# Substitutions in a nanobody designed against a phage tail assembly protein

Target, a phage tail assembly protein from Caulobacteraceae (possibly one domain of it): MAQVTLKKTIHHDGKAWTVVDFDPSLGALETFQEAVMAGGNEIKAMIELIAADGDTPIEVVRKMRQSDLEAAMAEVKQLDPLPSSTGSSPVPTGEGGEPSLPIRHTS

Starting nanobody: DVQLVESGGGVVQPGGSLRLSCVASGYPVSLMPMGWYRQAPGKEREKVAHILISGRTGYADSAKGRFTISRDESKNTVYLQMNSLRPEDTAAYYCRAYNMQIARSYWGQGTLVTVSS

Folding the sequences together gives this model.
């Protein structure tokens, strides 16, 4: 779980946002990596990652200061292949099927 | 601080092969998505191949079936095996690493590949 306290409150649809949290899936992290490596807009990719796996509307995430977006990315967990028993993350994809871009629904 | 040093470029005939190496220092190659990019004279830089943290790879259409990206974590090195080279593959080839925790890209100095008939 990644969380950032906003340097400035964001107002949207009558609600004040002071904290943004999100919990990115492995698939969302791969989508982010692919977008960045393809030469896409990194800020757009960050916004999409943060909005996909949290309770924060994308319109609020788009209003975040760049420094808060980068602080949120600093909270994303990294894979650690050396301490794990397998040394890598198994991702069962790439068999010619549809790319798995999970749509997140939080309650 | 991450540093990337490419090597393995040179002059080859069409149909030949080259293997490019990108040696990283300062951070493990297993913890960064990495890729190979190229820029021919008068053209924009384009992605050739990438390898994600998971090891999953992707290729530009121009590279599929001919080029293979791979990673050797014990040597902290990423490779690009280039087979069936064509004159249009002539370009400067650059290695890139991205550290998503600090939102920073690192680029090598480039290695020149010339495919001449």
């Amino acid at each position: 779980m990644a969380q950032v306290t906003l340097k400035k409150t964001i107002h949207h649809d009558g609600k004040a946002w002071t904290v943004v949290d999100f919990d990115p899936s492995l698939g969302a992290l791969e989508t982010f990596q692919e977008a960045v490596m393809a030469g896409g807009n990194e800020i757009k990719a960050m916004i999409e990652l943060i909005a996909a796996d949290g309770d924060t509307p994308i319109e609020v995430v788009r209003k975040m200061r760049q420094s808060d977006l980068e602080a949120a990315m600093a909270e994303v967990k990294q894979l650690d292949p050396l301490p794990s028993s397998t040394g890598s993350s198994p991702v069962p994809t790439g068999e010619g099927g549809e790319p798995s871009l999970p749509i997140r629904h939080t309650s | 601080d991450v540093q990337l040093v490419e090597s393995g470029g040179g002059v080859v005939q069409p149909g030949g092969s080259l293997r490019l190496s990108c040696v990283a220092s300062g951070y493990p190659v297993s913890l960064m998505p990495m890729g190979w990019y190229r820029q021919a004279p008068g053209k924009e830089r384009e992605k050739v191949a990438h390898i994600l943290i998971s090891g999953r790879t992707g290729y530009a259409d121009s590279a599929k079936g001919r080029f293979t990206i791979s990673r050797d974590e014990s040597k902290n090195t990423v490779y690009l095996q280039m087979n069936s080279l064509r004159p249009e593959d002539t370009a400067a080839y650059y290695c890139r690493a991205y550290n998503m925790q600090i939102a920073r890209s690192y680029w090598g100095q480039g290695t020149l590949v010339t495919v001449s008939s």

Residues are numbered sequentially along each chain, without an antibody numbering scheme. All structures and effects on binding were computed, and none was measured.

The site combined a helical stretch of the target, from E30 to E42, with the region from V76 to P81. The helical part offered hydrophobic side chains (F32, V36 and M37) among polar and acidic ones (E30, Q33, E34 and E42). The nanobody's CDR2 lay against target E30, Q33 and E34, its CDR3 covered F32, V36 and E42, and its CDR1 reached Q33, M37 and P81. Each trial was compared with the best design so far, called the reference.

## Trial 1: R96W, Y98I and Q101T

These CDR3 substitutions gave a large predicted loss. Binder R96 had hydrogen-bonded to the backbone of target V36 and formed a salt bridge with E42. Binder Y98 had also bonded to target E42, and binder Q101 to the backbone of V76. Removing these polar links together may have been too much, but the variant could not be placed reliably, so the cause remained uncertain.

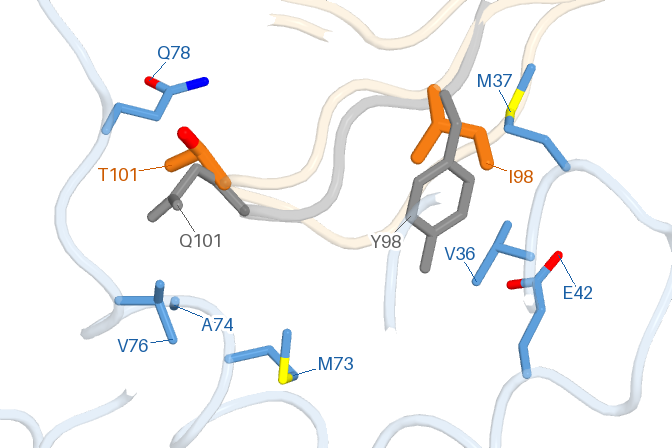
Q101T and Y98I laid onto the reference pose near target V36, E42 and V76, with old side chains gray, new ones orange and target residues blue. Only one of the repeated predictions is pictured each time, with dashes for its possible hydrogen bonds; the text follows the consensus of the predictions, so the two can differ.

## Trial 2: P33L and Y98R

Predicted affinity was much lower with P33L in CDR1 and Y98R in CDR3. The leucine kept proline's contacts with target Q33 and M37 and added V36. The arginine turned tyrosine's hydrogen bond with target E42 into a salt bridge but lost F32. The binder shifted, perhaps because leucine crowded the helix, and the new contacts evidently did not compensate.

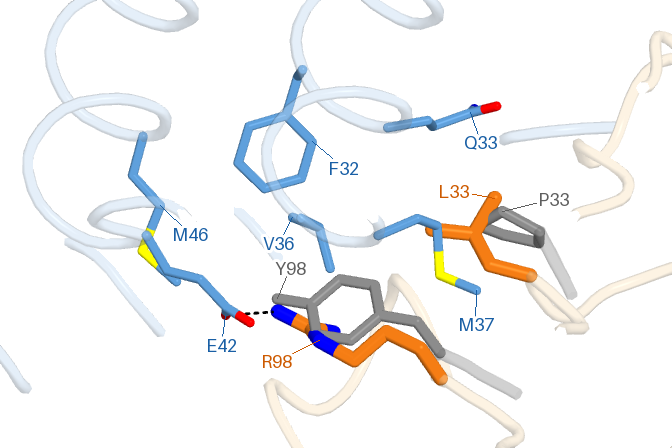
Y98R and P33L beside target F32, Q33, V36, M37 and E42.

## Trial 3: L31R and P33S

This CDR1 pair brought a predicted gain and became the reference. Binder L31 had rested on target P81, whereas the arginine formed a salt bridge with D80 and bonded to Q78 through its own backbone. The serine stayed against target M37 and hydrogen-bonded to Q33, which proline's side chain could not do. Together these polar links probably outweighed the loss of the salt bridge between binder R96 and target E42.

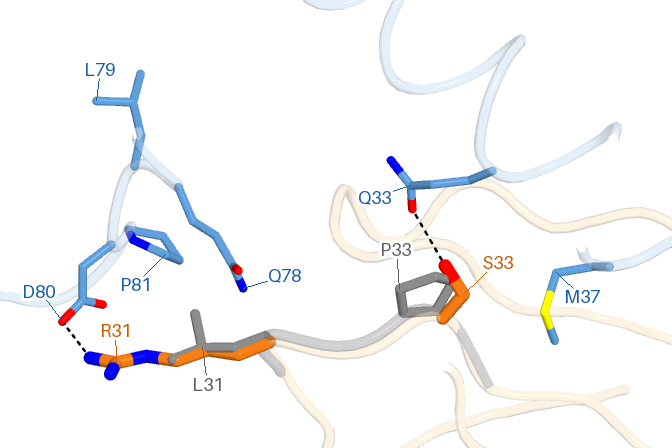
L31R and P33S with target Q33, M37, Q78, D80 and P81.

## Trial 4: P28H, S54Q and A103L

Predicted affinity rose with these substitutions, one in each CDR, and all were carried forward. Binder H28 met target V91, where proline had lacked a stable partner. Binder Q54 exchanged serine's hydrogen bond to target E30 for one to Q33 and also reached L26. Alanine at binder position 103 had only grazed target E42 and M46, while leucine packed against both and extended to E70 and M73. Longer side chains seemed to fill unused space, although their separate contributions were unknown.

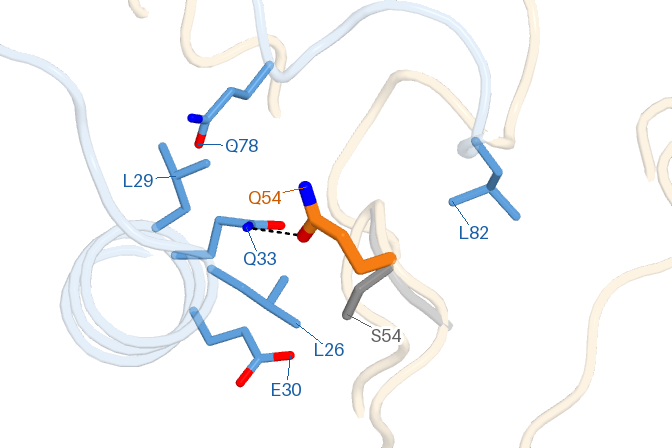
S54Q near target L26, E30 and Q33, with the old binder laid onto the new pose.

## Trial 5: M32L and Y98T

M32L in CDR1 and Y98T in CDR3 gave a predicted gain and formed the new reference. The leucine only brushed target P81, where methionine had made no lasting contact. The threonine gave up tyrosine's packing on target F32, V36 and E42, and its bond to E42, for a light touch on V36 and M37.

The benefit was therefore probably indirect. As the binder resettled, its Y27 moved from target P102 onto P81 and L82, and its R31 reached P83. Binder L103 left target E70 and M73 and now covered F32 and V36, perhaps using room vacated by the tyrosine.

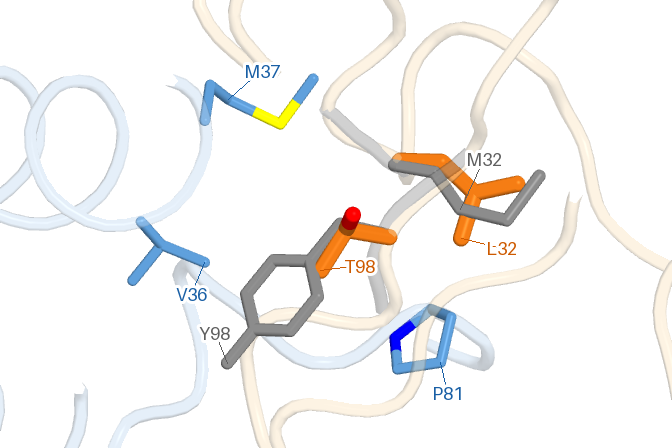
Y98T and M32L near target V36, M37 and P81, with the old binder laid onto the new pose.

## Trial 6: I53L and N99T

A predicted loss followed I53L in CDR2 and N99T in CDR3. Like isoleucine, the leucine packed against target Q33 and L79 and bonded to Q33 through its backbone. The threonine, like asparagine, lay on target P81. The pose moved, but these unchanged contacts did not explain the result.

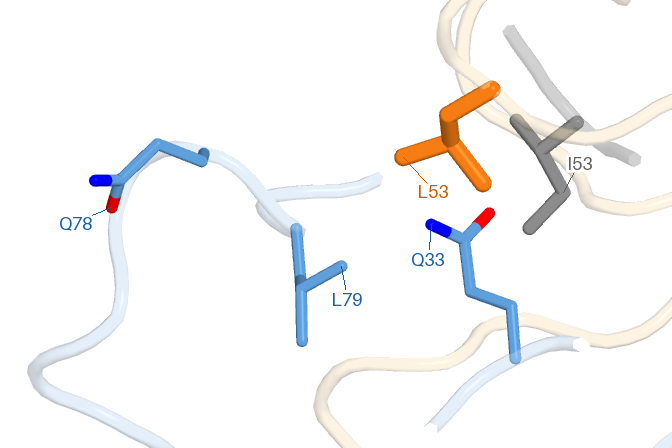
I53L beside target Q33, Q78 and L79.

## Trial 7: R31G and H50R

Predicted affinity was lower with R31G in CDR1 and H50R in CDR2. In the reference, binder R31 bonded to the backbone of target K77 and D80 and packed against P81 and P83. Glycine barely reached this loop, and binder Y27 traded its packing there for a hydrogen bond to target D80. Binder R50 turned histidine's faint contacts into a salt bridge with target E34 and packing on M37, apparently too little to offset the weakened hold on the loop.

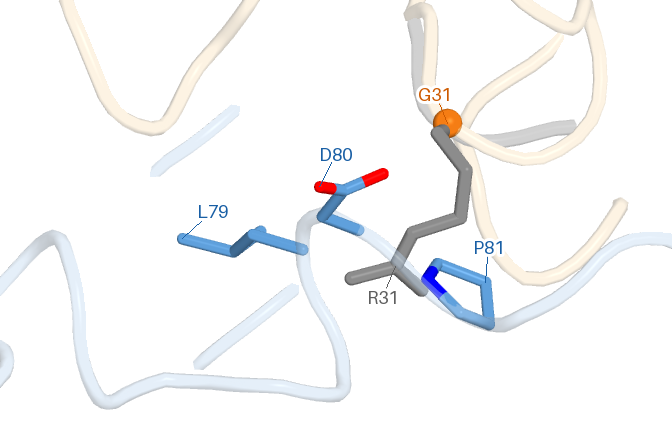
R31G near target L79, D80 and P81, with the old binder laid onto the new pose.

## Trial 8: I53H and R104Y

These substitutions produced a large predicted loss. Histidine in CDR2 lost isoleucine's backbone bond to target Q33 and its packing on Q33 and L79, while binder S33 also lost its bond to Q33. In CDR3, tyrosine lay along target G96, G97 and E98, where arginine had skimmed L101 and P102. Contact with this probably flexible tail seemed a poor exchange for the hold on target Q33.

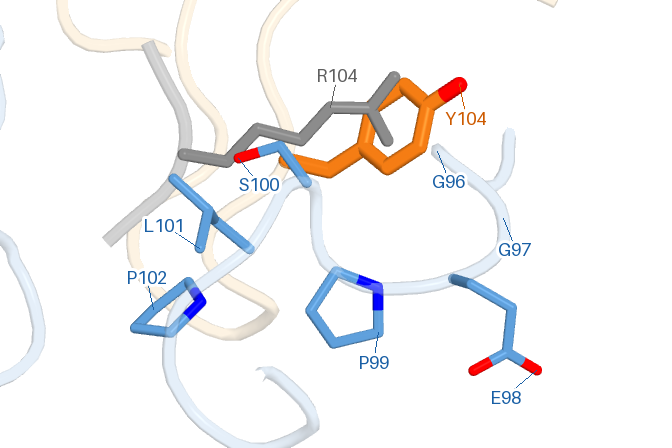
R104Y beside the target segment from G96 to P102.

## Trial 9: R31I and S33A

Making these CDR1 positions nonpolar lowered predicted affinity. The isoleucine still touched target P81 but lost P83 and arginine's bonds to the backbone of K77 and D80. The alanine stayed on target M37 but lacked the hydroxyl that had bonded to Q33. Packing alone appeared insufficient at one or both positions.

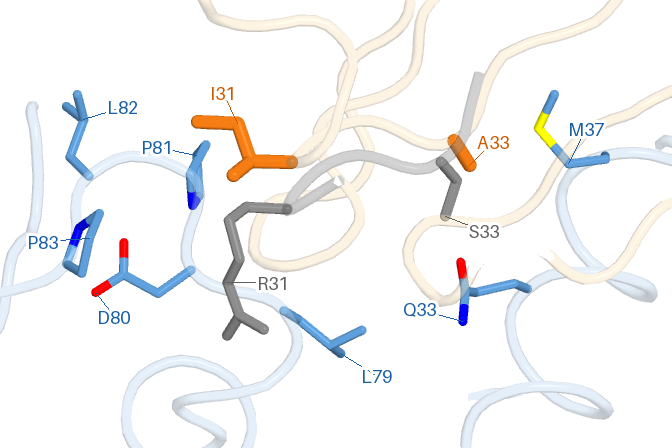
R31I and S33A with target Q33, M37, D80, P81 and P83.

## Trial 10: L52S and N99K

Predicted affinity was essentially unchanged by L52S in CDR2 and N99K in CDR3, and the reference was retained. The serine replaced leucine's packing on target E30, Q33 and E34 with a hydrogen bond to E30, and the lysine lost asparagine's contact with target P81. Binder R56 lost its salt bridge with target E30, while binder R31 gained one with D80. The exchanges may have roughly cancelled.

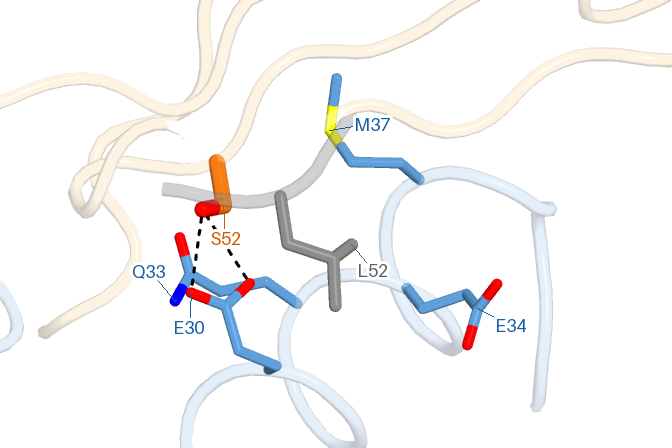
L52S beside target E30, Q33, E34 and M37.

## Trial 11: G35D and I102Y

G35D in CDR1 and I102Y in CDR3 led to a predicted loss. Neither side chain at binder position 102 held a steady contact. The aspartate pressed against target M37, which glycine had only grazed, placing a charge beside a hydrophobic group. That mismatch may have driven the rearrangement: binder H50 gained contacts, but binder R96 lost its bond to the backbone of target V36, and binder R56 its salt bridge with E34.

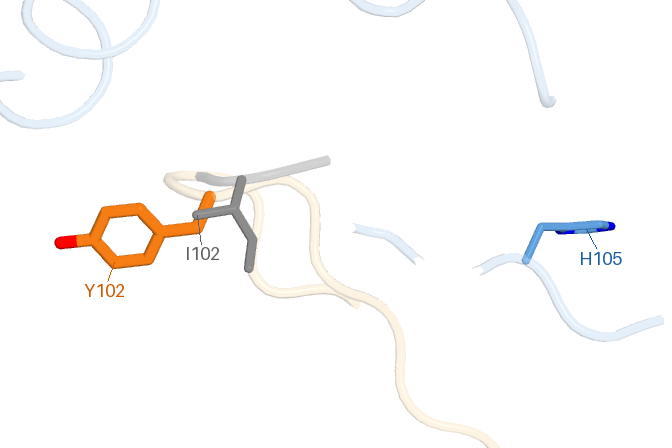
I102Y with target H105.

## Trial 12: N99V and L103Y

Predicted affinity fell with this CDR3 pair. The valine kept asparagine's contact with target P81. The tyrosine retained leucine's packing on target F32, E42 and M46 but exchanged V36 for M73. Binder Q101 also lost its bond to the backbone of target V76, suggesting that the larger ring may have displaced CDR3.

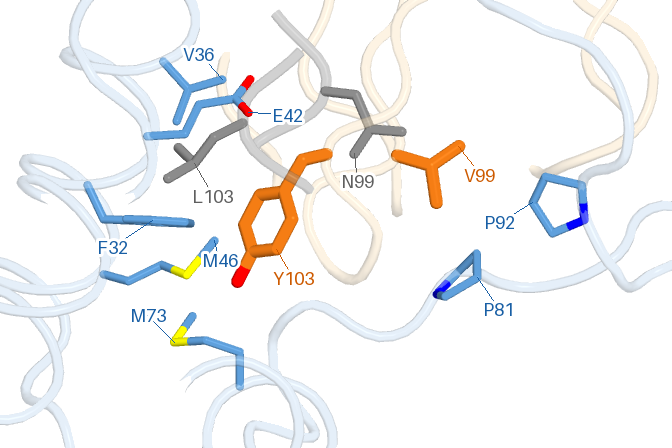
L103Y and N99V with target F32, V36, E42, M46, M73 and P81.

## Trial 13: S33V and L103G

A large predicted loss came with S33V in CDR1 and L103G in CDR3. The valine touched target Q33 and M37 but could not reproduce serine's hydrogen bond. The glycine gave up leucine's packing on target F32 and V36 and scarcely met E42 and M46, probably leaving a gap. Either change could have contributed, although every design with a nonpolar replacement at binder position 33 had fared worse.

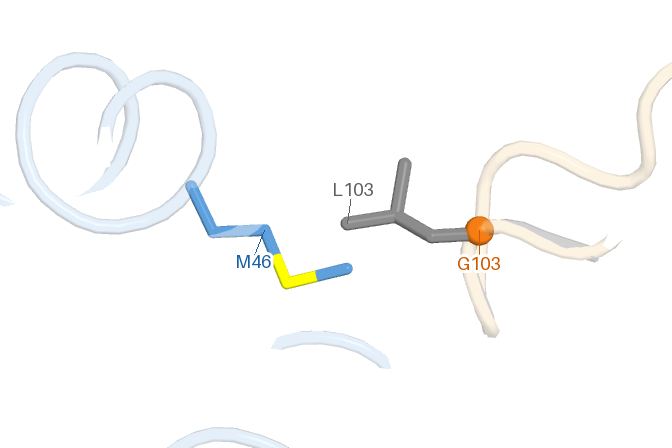
L103G near target M46, with the old binder laid onto the new pose.

## Trial 14: R31Y and R96L

Replacing these arginines in CDR1 and CDR3 made predicted affinity much lower. The tyrosine kept only target P81, losing the bonds to the backbone of K77 and D80. The leucine barely met target M37, whereas binder R96 had packed against it and bonded to the backbone of V36 and M37. Arginine's long reach and hydrogen-bond donors seemed well suited to both stretches of target backbone.

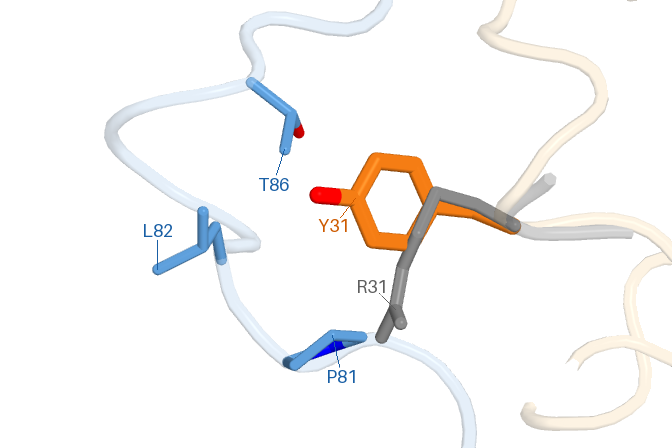
R31Y near target P81, L82 and T86, with the old binder laid onto the new pose.

## Trial 15: G26H and Q54D

G26H in CDR1 and Q54D in CDR2 gave a large predicted loss, with no dependable pose. Binder G26 had lightly touched target P92, and binder Q54 had packed against L26 and bonded to Q33. A shorter, negative side chain near target E30 might have been repelled, though histidine could also have distorted a backbone that needed glycine.

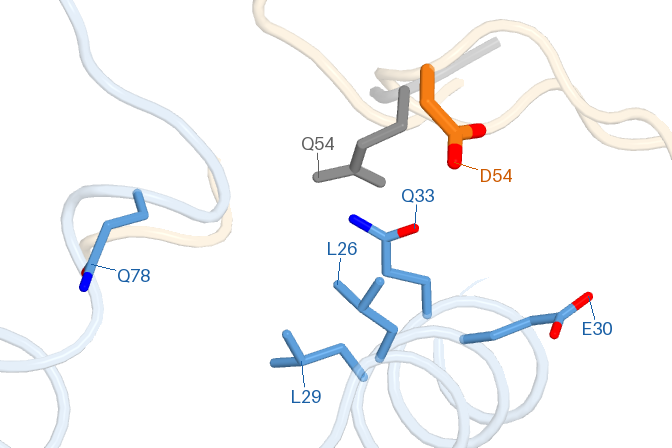
Q54D near target L26, E30 and Q33.

## Trial 16: L32F, R96I and N99F

Predicted affinity dropped sharply with these substitutions in CDR1 and CDR3, and the binder's placement became uncertain. Binder L32 and N99 had both been near target P81, where a pair of phenyl rings might not fit. Isoleucine also could not supply the bonds from binder R96 to the backbone of target V36 and M37. Every replacement of R96 had accompanied a large predicted loss, though none was tested alone.

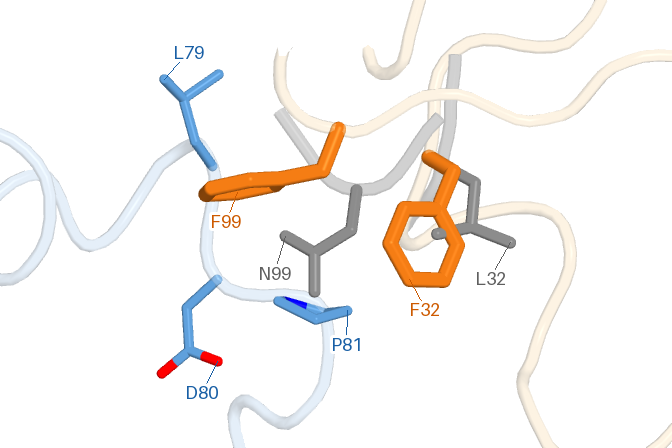
N99F and L32F laid onto the reference pose near target L79, D80 and P81.

## Trial 17: M100H and R104F

These CDR3 substitutions resulted in a predicted loss. Binder M100 had packed against target F32, Q33, V36, M37 and L79, and histidine kept all but M37. The phenylalanine found no steady partner, where arginine had brushed target L101 and P102. A flexible, nonpolar methionine probably suited the largely hydrophobic patch better than a rigid, polar ring.

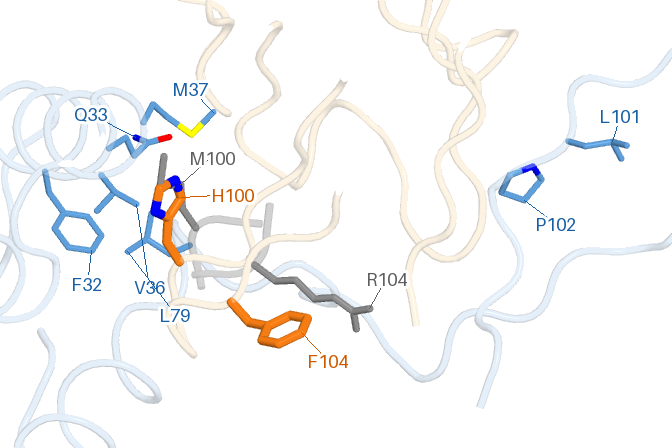
M100H and R104F with target F32, V36, M37, L79, L101 and P102.

## The best design and what the target favors

The best design was the reference from trial 5, carrying P28H, L31R, M32L, P33S, S54Q, Y98T and A103L. Its predicted affinity was much higher than that of the starting nanobody, and its interface was modelled with confidence.

Final nanobody: DVQLVESGGGVVQPGGSLRLSCVASGYHVSRLSMGWYRQAPGKEREKVAHILIQGRTGYADSAKGRFTISRDESKNTVYLQMNSLRPEDTAAYYCRATNMQILRSYWGQGTLVTVSS

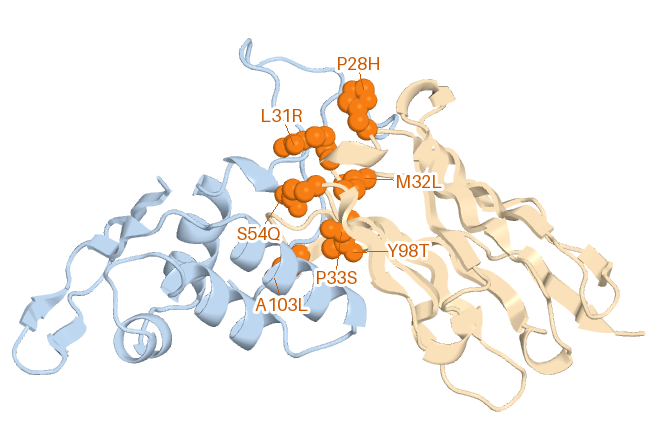
The whole final complex, with the target pale blue, the binder pale orange and side chains that differ from the start as orange spheres.

Because substitutions came in groups, the preferences at single positions were inferences. The predictions favored a hydrophobic center, with binder M100 and L103 covering target F32, V36, M37, M46 and L79, and with the small T98 nearby. Around it they favored arginine at binder position 96 for the backbone of target V36 and M37, and at position 31 for the backbone of K77 and D80. Target Q33 was best met by a small hydroxyl at binder position 33, isoleucine at 53 and neutral glutamine at 54. Binder Y27 and Q101 completed the hold on the target from A74 to L82, while binder R56 paired with target E30 and E34.

The predictions argued against replacing binder R31, S33 or R96 with side chains that mainly pack, placing aspartate at 35 or 54, putting histidine at 53 or 100, or changing L103 to glycine or tyrosine. New salt bridges and tail contacts did not rescue designs that gave up their hold on the target's helix and neighboring loop.